Biochemist: The target is a ParD family antitoxin from a type II toxin-antitoxin system of Rhodomicrobium.

Its sequence: MSNTTRFSVSLNNDKGAALRALVESGVYPSLSSAFDSAVDHLLELERQRKAWWEEIARRCDEAEAHPERLLSLEEFVRGLEEQIEQDEAGMPA

The starting nanobody, numbered sequentially along the chain: QVQLQESGGGLVQPGGSLRLSCAASGSISSFQFMGWYRQPPGKQREWVATIWRRGITNYADSVKGRFAISRDNAKNTVYLQMNDLKPEDTAVYYCNALNKDGNSWGQGTQVTVSS

Structural biologist: All structures and binding outcomes here are computed predictions, not laboratory measurements.

Biochemist: What does asparagine in place of the binder's Arg54, in CDR2, do?

Structural biologist: It ranks worse, so the starting design remains the parent. Arg54 lies against target Glu64 and shares a backbone hydrogen bond with it. A shorter side chain may cover that glutamate less well, but the mutant cannot be placed reliably.

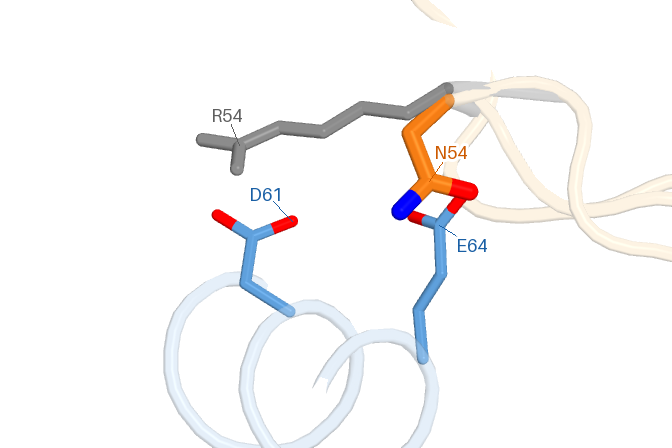
Asparagine in place of Arg54, overlaid on the parent's pose near target Asp61 and Glu64, with the old side chain gray, the new one orange and target residues blue. The close-ups each come from a single predicted structure, whose polar contacts are dashed; the description keeps to bonds found in a majority of the models.

Biochemist: And lysine in place of Trp52, in the same loop?

Structural biologist: That underperforms in silico and is dropped. The tryptophan spans target Cys60, Ala63, Glu64, Leu73 and Phe76. The mutant's position is uncertain, but a slender, charged lysine probably suits this largely nonpolar patch poorly.

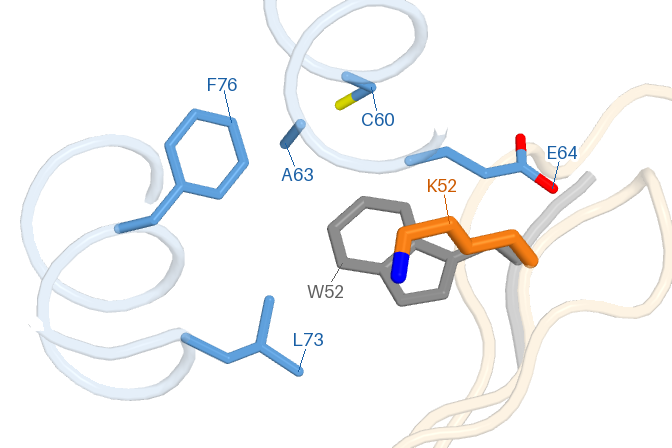
Lysine in place of Trp52, overlaid on the parent's pose among target Cys60, Ala63, Glu64, Leu73 and Phe76.

Biochemist: What about proline in place of Lys100, in CDR3?

Structural biologist: It ranks far better and becomes the parent. The lysine rests on target Trp53, whereas the proline meets target Ala57. Binder Gln32 trades target Trp53 for a hydrogen bond to Asp61, and binder Leu98 reaches target Ile56. Proline restricts the backbone, so it may hold the loop in a suitable shape.

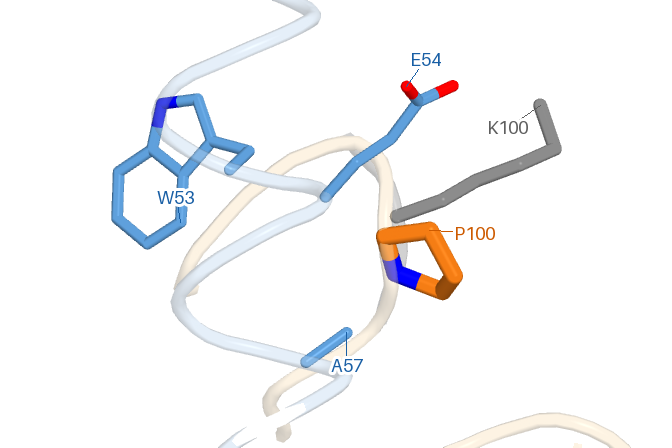
Proline in place of Lys100, with the earlier binder overlaid on the new pose, near target Trp53, Glu54 and Ala57.

Biochemist: How about methionine in place of Arg54, with leucine in place of Gly102 in CDR3?

Structural biologist: The pair ranks far worse, and neither is kept. In the parent, Arg54 covers target Glu64 and Gly102 grazes target Trp53. Losing a positive charge or a flexible glycine could matter, but the mutant has no dependable placement to explain the result.

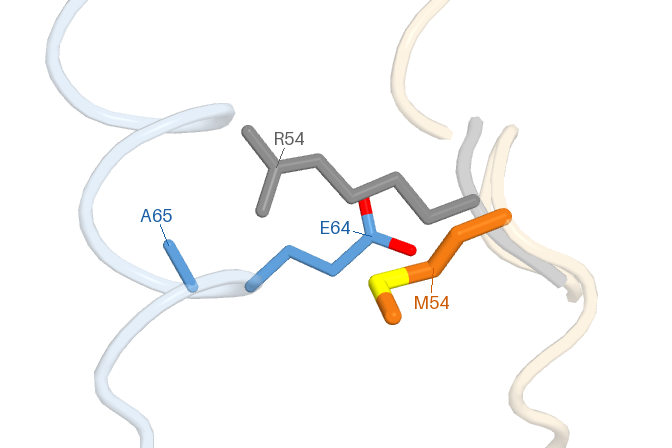
Methionine in place of Arg54, overlaid on the parent's pose beside target Glu64 and Ala65.

Biochemist: In CDR1, what happens with methionine in place of Phe33?

Structural biologist: The mutant underperforms in silico, so the parent stands. The ring sits against target Cys60, Val77 and Leu80, while methionine only brushes Cys60 and Leu80. Despite some new contacts elsewhere, binder Asn103 also loses its hydrogen bond to target Glu81. A rigid ring seems to fill this spot better.

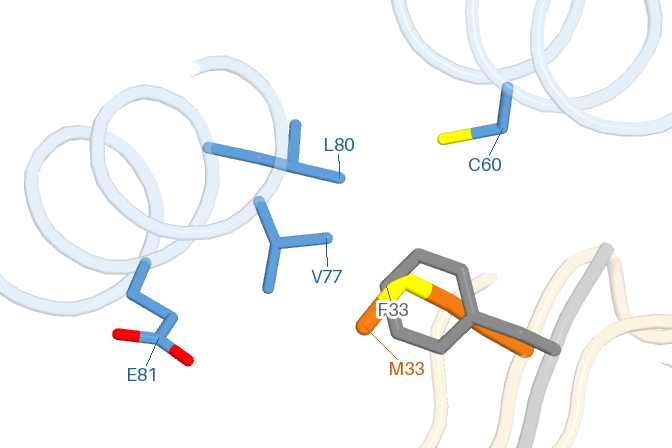
Methionine in place of Phe33, with target Cys60, Val77, Leu80 and Glu81.

Biochemist: And glycine in place of Gln32 in CDR1, plus lysine in place of Arg53 in CDR2?

Structural biologist: That ranks far worse and is discarded. Both original residues engage target Asp61, glutamine through a hydrogen bond and arginine through a salt bridge. Disturbing both may be costly, though the mutant's arrangement is unresolved and neither replacement can be blamed alone.

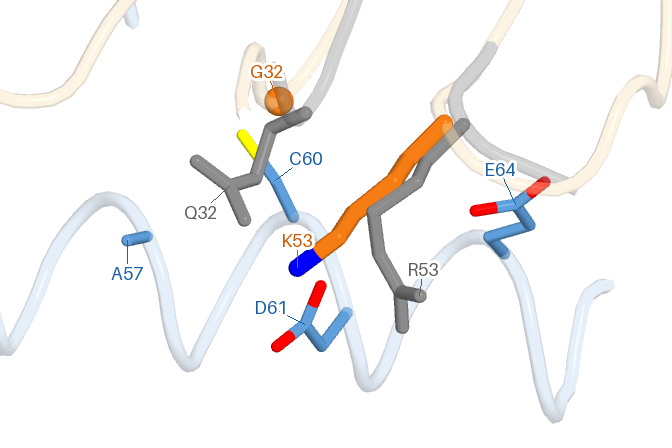
Glycine in place of Gln32 and lysine in place of Arg53, with target Ala57, Cys60, Asp61 and Glu64.

Biochemist: What about tyrosine in place of Phe33, with leucine in place of Asn103 in CDR3?

Structural biologist: This outperforms the parent in silico, and both carry forward. Tyrosine keeps a ring against target Cys60 and Val77 and adds a hydrogen bond to Glu81, as does the binder's framework Tyr37. Leucine rests on that glutamate, giving up asparagine's hydrogen bond to it and contacts with target Trp53 and Ile84. A hydroxyl plausibly suits this acidic edge of the patch, but the two effects are not separated.

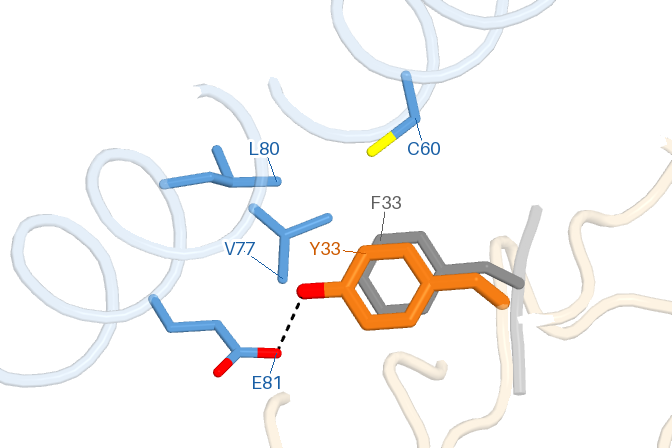
Tyrosine in place of Phe33, with target Cys60, Val77, Leu80 and Glu81.

Biochemist: Within CDR3, how do isoleucine in place of Leu98 and arginine in place of Leu103 fare?

Structural biologist: They underperform heavily in silico, so both leucines stay. Arginine forms salt bridges with target Glu81 and Glu88. However, Leu98 nestles against target Trp53, Ile56 and Ile84, whereas isoleucine only skims the surface, and binder Tyr37 loses its bond to Glu81. The new charge pairs apparently cannot offset a poorer fit.

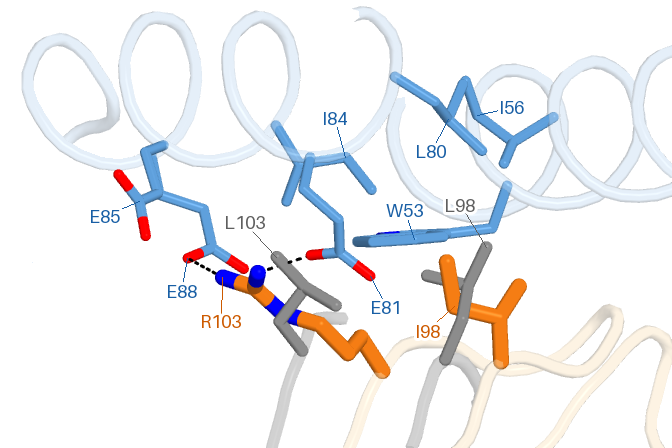
Isoleucine in place of Leu98 and arginine in place of Leu103, with target residues including Trp53, Ile56, Glu81, Ile84 and Glu88.

Biochemist: What of alanine in place of Gln32, with glycine in place of the binder's Ile56 in CDR2?

Structural biologist: The ranking is about the same, and the parent is retained. Alanine still touches target Trp53 and Cys60, though not Ala57. Glycine no longer leans on target Glu64 but preserves the backbone hydrogen bond. Neither larger side chain looks essential.

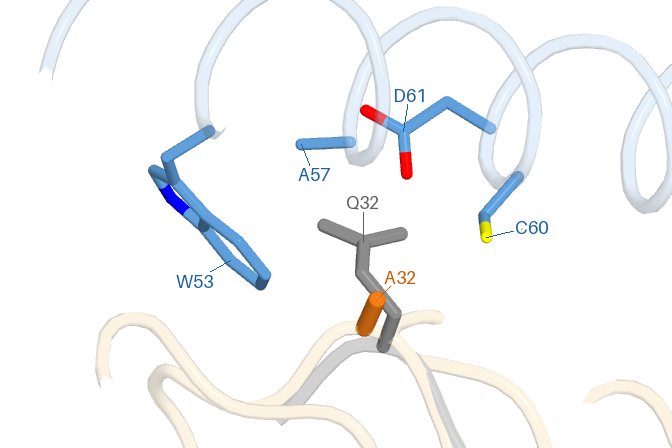
Alanine in place of Gln32, with target Trp53, Ala57, Cys60 and Asp61.

Biochemist: And lysine in place of the binder's Arg54?

Structural biologist: It roughly ties with the parent and is not adopted. Lysine reproduces both the contact and the backbone hydrogen bond with target Glu64. Given the asparagine result, a long, positive side chain seems to suit this acidic neighbor.

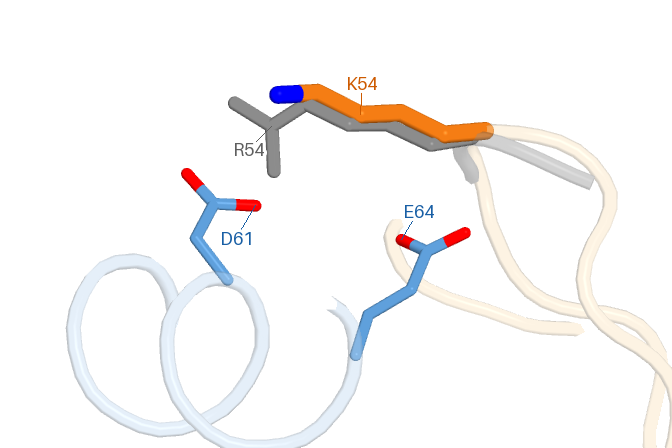
Lysine in place of Arg54, with target Asp61 and Glu64.

Biochemist: What does asparagine in place of Asp101 do in CDR3?

Structural biologist: It ranks about level, leaving the parent unchanged. Aspartate has a backbone hydrogen bond to target Arg49, while asparagine merely grazes target Glu88. Neither that bond nor the negative charge appears decisive.

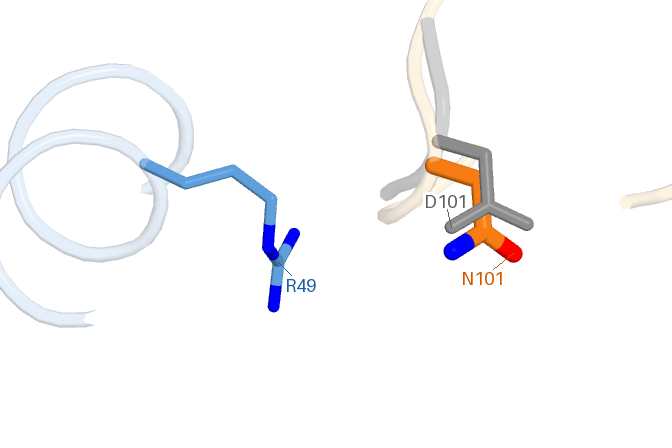
Asparagine in place of Asp101, with target Arg49.

Biochemist: Suppose the binder has alanine in place of Gln32 and tyrosine in place of Asp101?

Structural biologist: That mutant ranks better and takes over as parent. Alanine again keeps target Trp53 and Cys60, and tyrosine lies against target Arg49 instead of making the backbone bond. Aromatic rings often pair well with arginine, which may help here, but neither replacement appears alone, so the credit stays with the pair.

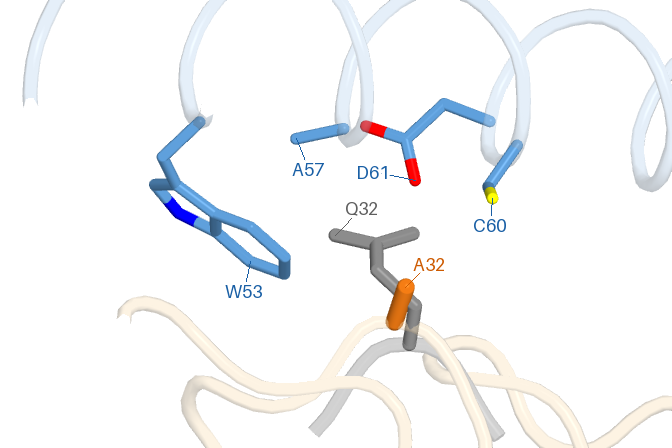
Alanine in place of Gln32, near target Trp53, Ala57, Cys60 and Asp61.

Biochemist: How about leucine in place of Asn96 and proline in place of Leu103, both in CDR3?

Structural biologist: Together they rank far worse and are set aside. Asn96 hydrogen-bonds to target Glu81, and Leu103 touches Glu81 and Glu85. In the mutant the binder shifts, both new residues meet target Ile84, and proline also reaches Trp53. Binder Tyr33 loses its bond to Glu81 too, so disrupting that polar network is a plausible cause.

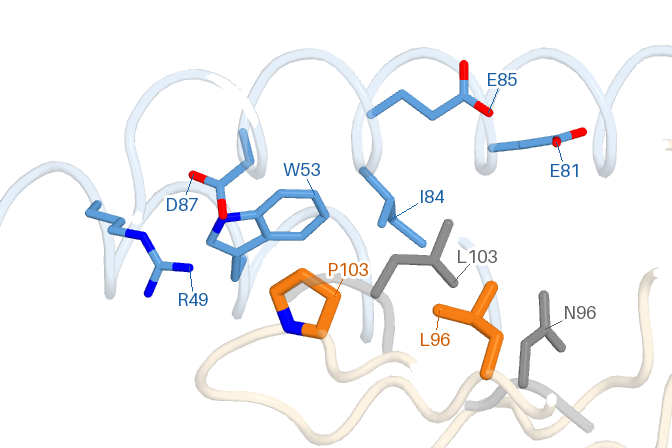
Leucine in place of Asn96 and proline in place of Leu103, with target residues including Trp53, Glu81, Ile84 and Glu85.

Biochemist: And phenylalanine in place of the binder's Tyr101?

Structural biologist: The ranking hardly moves, and tyrosine stays. Either ring rests on target Arg49, suggesting that the hydroxyl is dispensable.

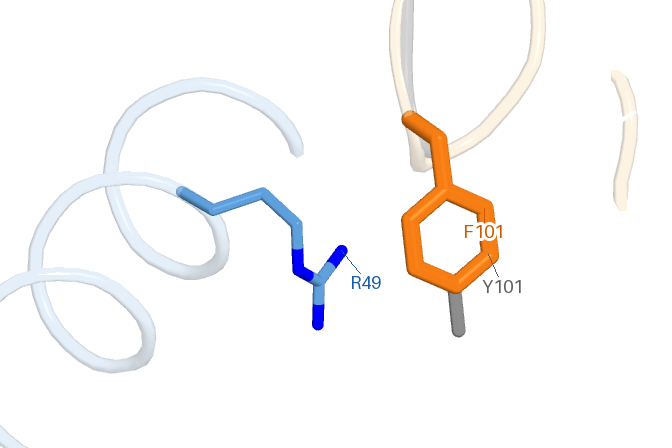
Phenylalanine in place of Tyr101, with target Arg49.

Biochemist: In CDR2, what comes of histidine in place of Arg53 and tyrosine in place of Arg54?

Structural biologist: They underperform by a wide margin in silico, so the arginines remain. Tyrosine preserves the contacts with target Glu64, and histidine makes a backbone hydrogen bond there, but Arg53's salt bridge to target Asp61 disappears. Removing positive charge beside these acidic residues probably hurts.

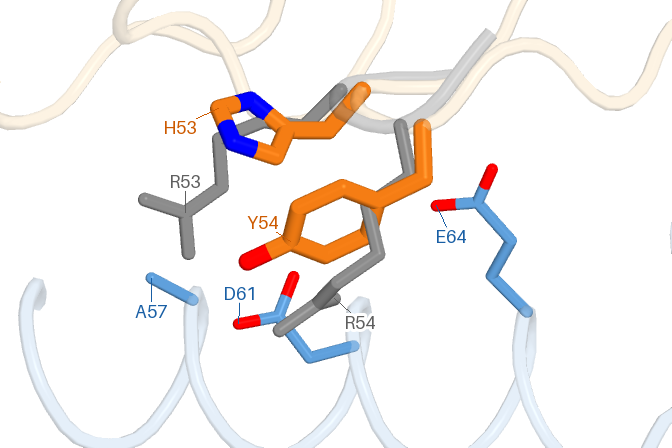
Histidine in place of Arg53 and tyrosine in place of Arg54, with target Ala57, Asp61 and Glu64.

Biochemist: What about a binder with leucine in place of Tyr33 and isoleucine in place of Pro100?

Structural biologist: It ranks far worse and is not kept. Leucine scarcely reaches target Cys60 and Glu81, losing tyrosine's hydrogen bond and its contact with Val77. Isoleucine meets target Glu54, whereas proline in this parent touches Trp53 and has a backbone hydrogen bond to Arg49. Either loss could explain the drop.

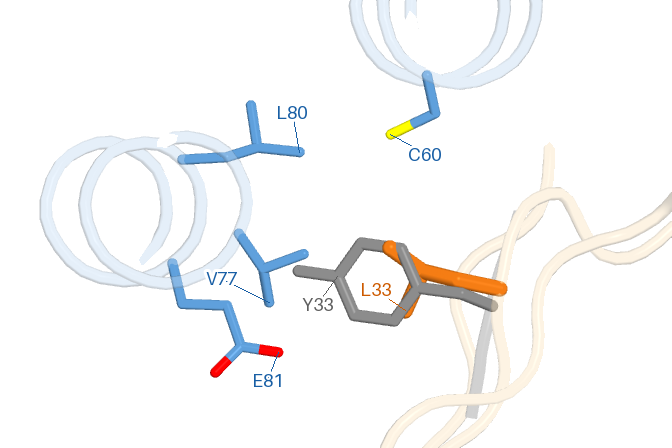
Leucine in place of Tyr33, with target Cys60, Val77, Leu80 and Glu81.

Biochemist: And in CDR1, phenylalanine in place of Ser30 with leucine in place of Phe31?

Structural biologist: This falls far below the parent in silico and is dropped. Position 30 only brushes target Trp53 either way, and leucine loses Phe31's faint touch on the same residue. These contacts do not explain so large a change.

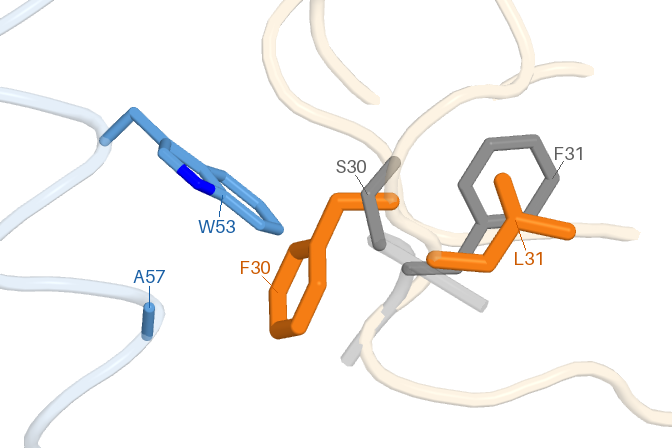
Phenylalanine in place of Ser30 and leucine in place of Phe31, with target Trp53 and Ala57.

Biochemist: Which design ranks best overall?

Structural biologist: The one carrying Ala32, Tyr33, Pro100, Tyr101 and Leu103. It ranks far better than the start, with moderate confidence in its predicted interface.

Its sequence: QVQLQESGGGLVQPGGSLRLSCAASGSISSFAYMGWYRQPPGKQREWVATIWRRGITNYADSVKGRFAISRDNAKNTVYLQMNDLKPEDTAVYYCNALNPYGLSWGQGTQVTVSS

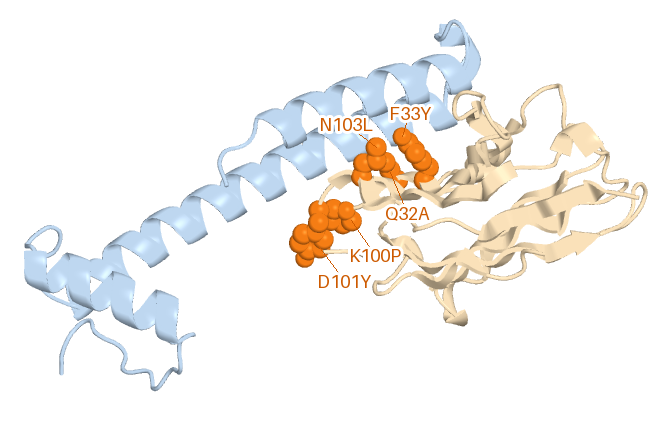
The whole final complex, with the target pale blue, the binder pale orange and side chains that differ from the start as orange spheres.

Biochemist: So what does this target want from a binder?

Structural biologist: The predictions favor nonpolar cover for its helices, with polar partners for the acidic residues alongside. Binder Trp52 and Tyr33 supply rings around target Cys60 and Val77, while binder Leu98 fits against target Ile56 and Ile84. Binder Tyr33, Tyr37 and Asn96 hydrogen-bond to target Glu81. In CDR2, the favored arrangement is Arg53 facing target Asp61, with arginine or lysine at 54 and backbone hydrogen bonds at target Glu64. In CDR3, proline at 100 is the clearest single gain, and either tyrosine or phenylalanine at 101 suits target Arg49. Alanine suffices at binder position 32.

The predictions argue against removing the binder's rings at 33 and 52, stripping positive charge from 53 and 54, or disturbing the bonds around target Glu81, even where new salt bridges form. They also counsel caution at binder positions 30 and 31, where sparse contact does not make replacement safe.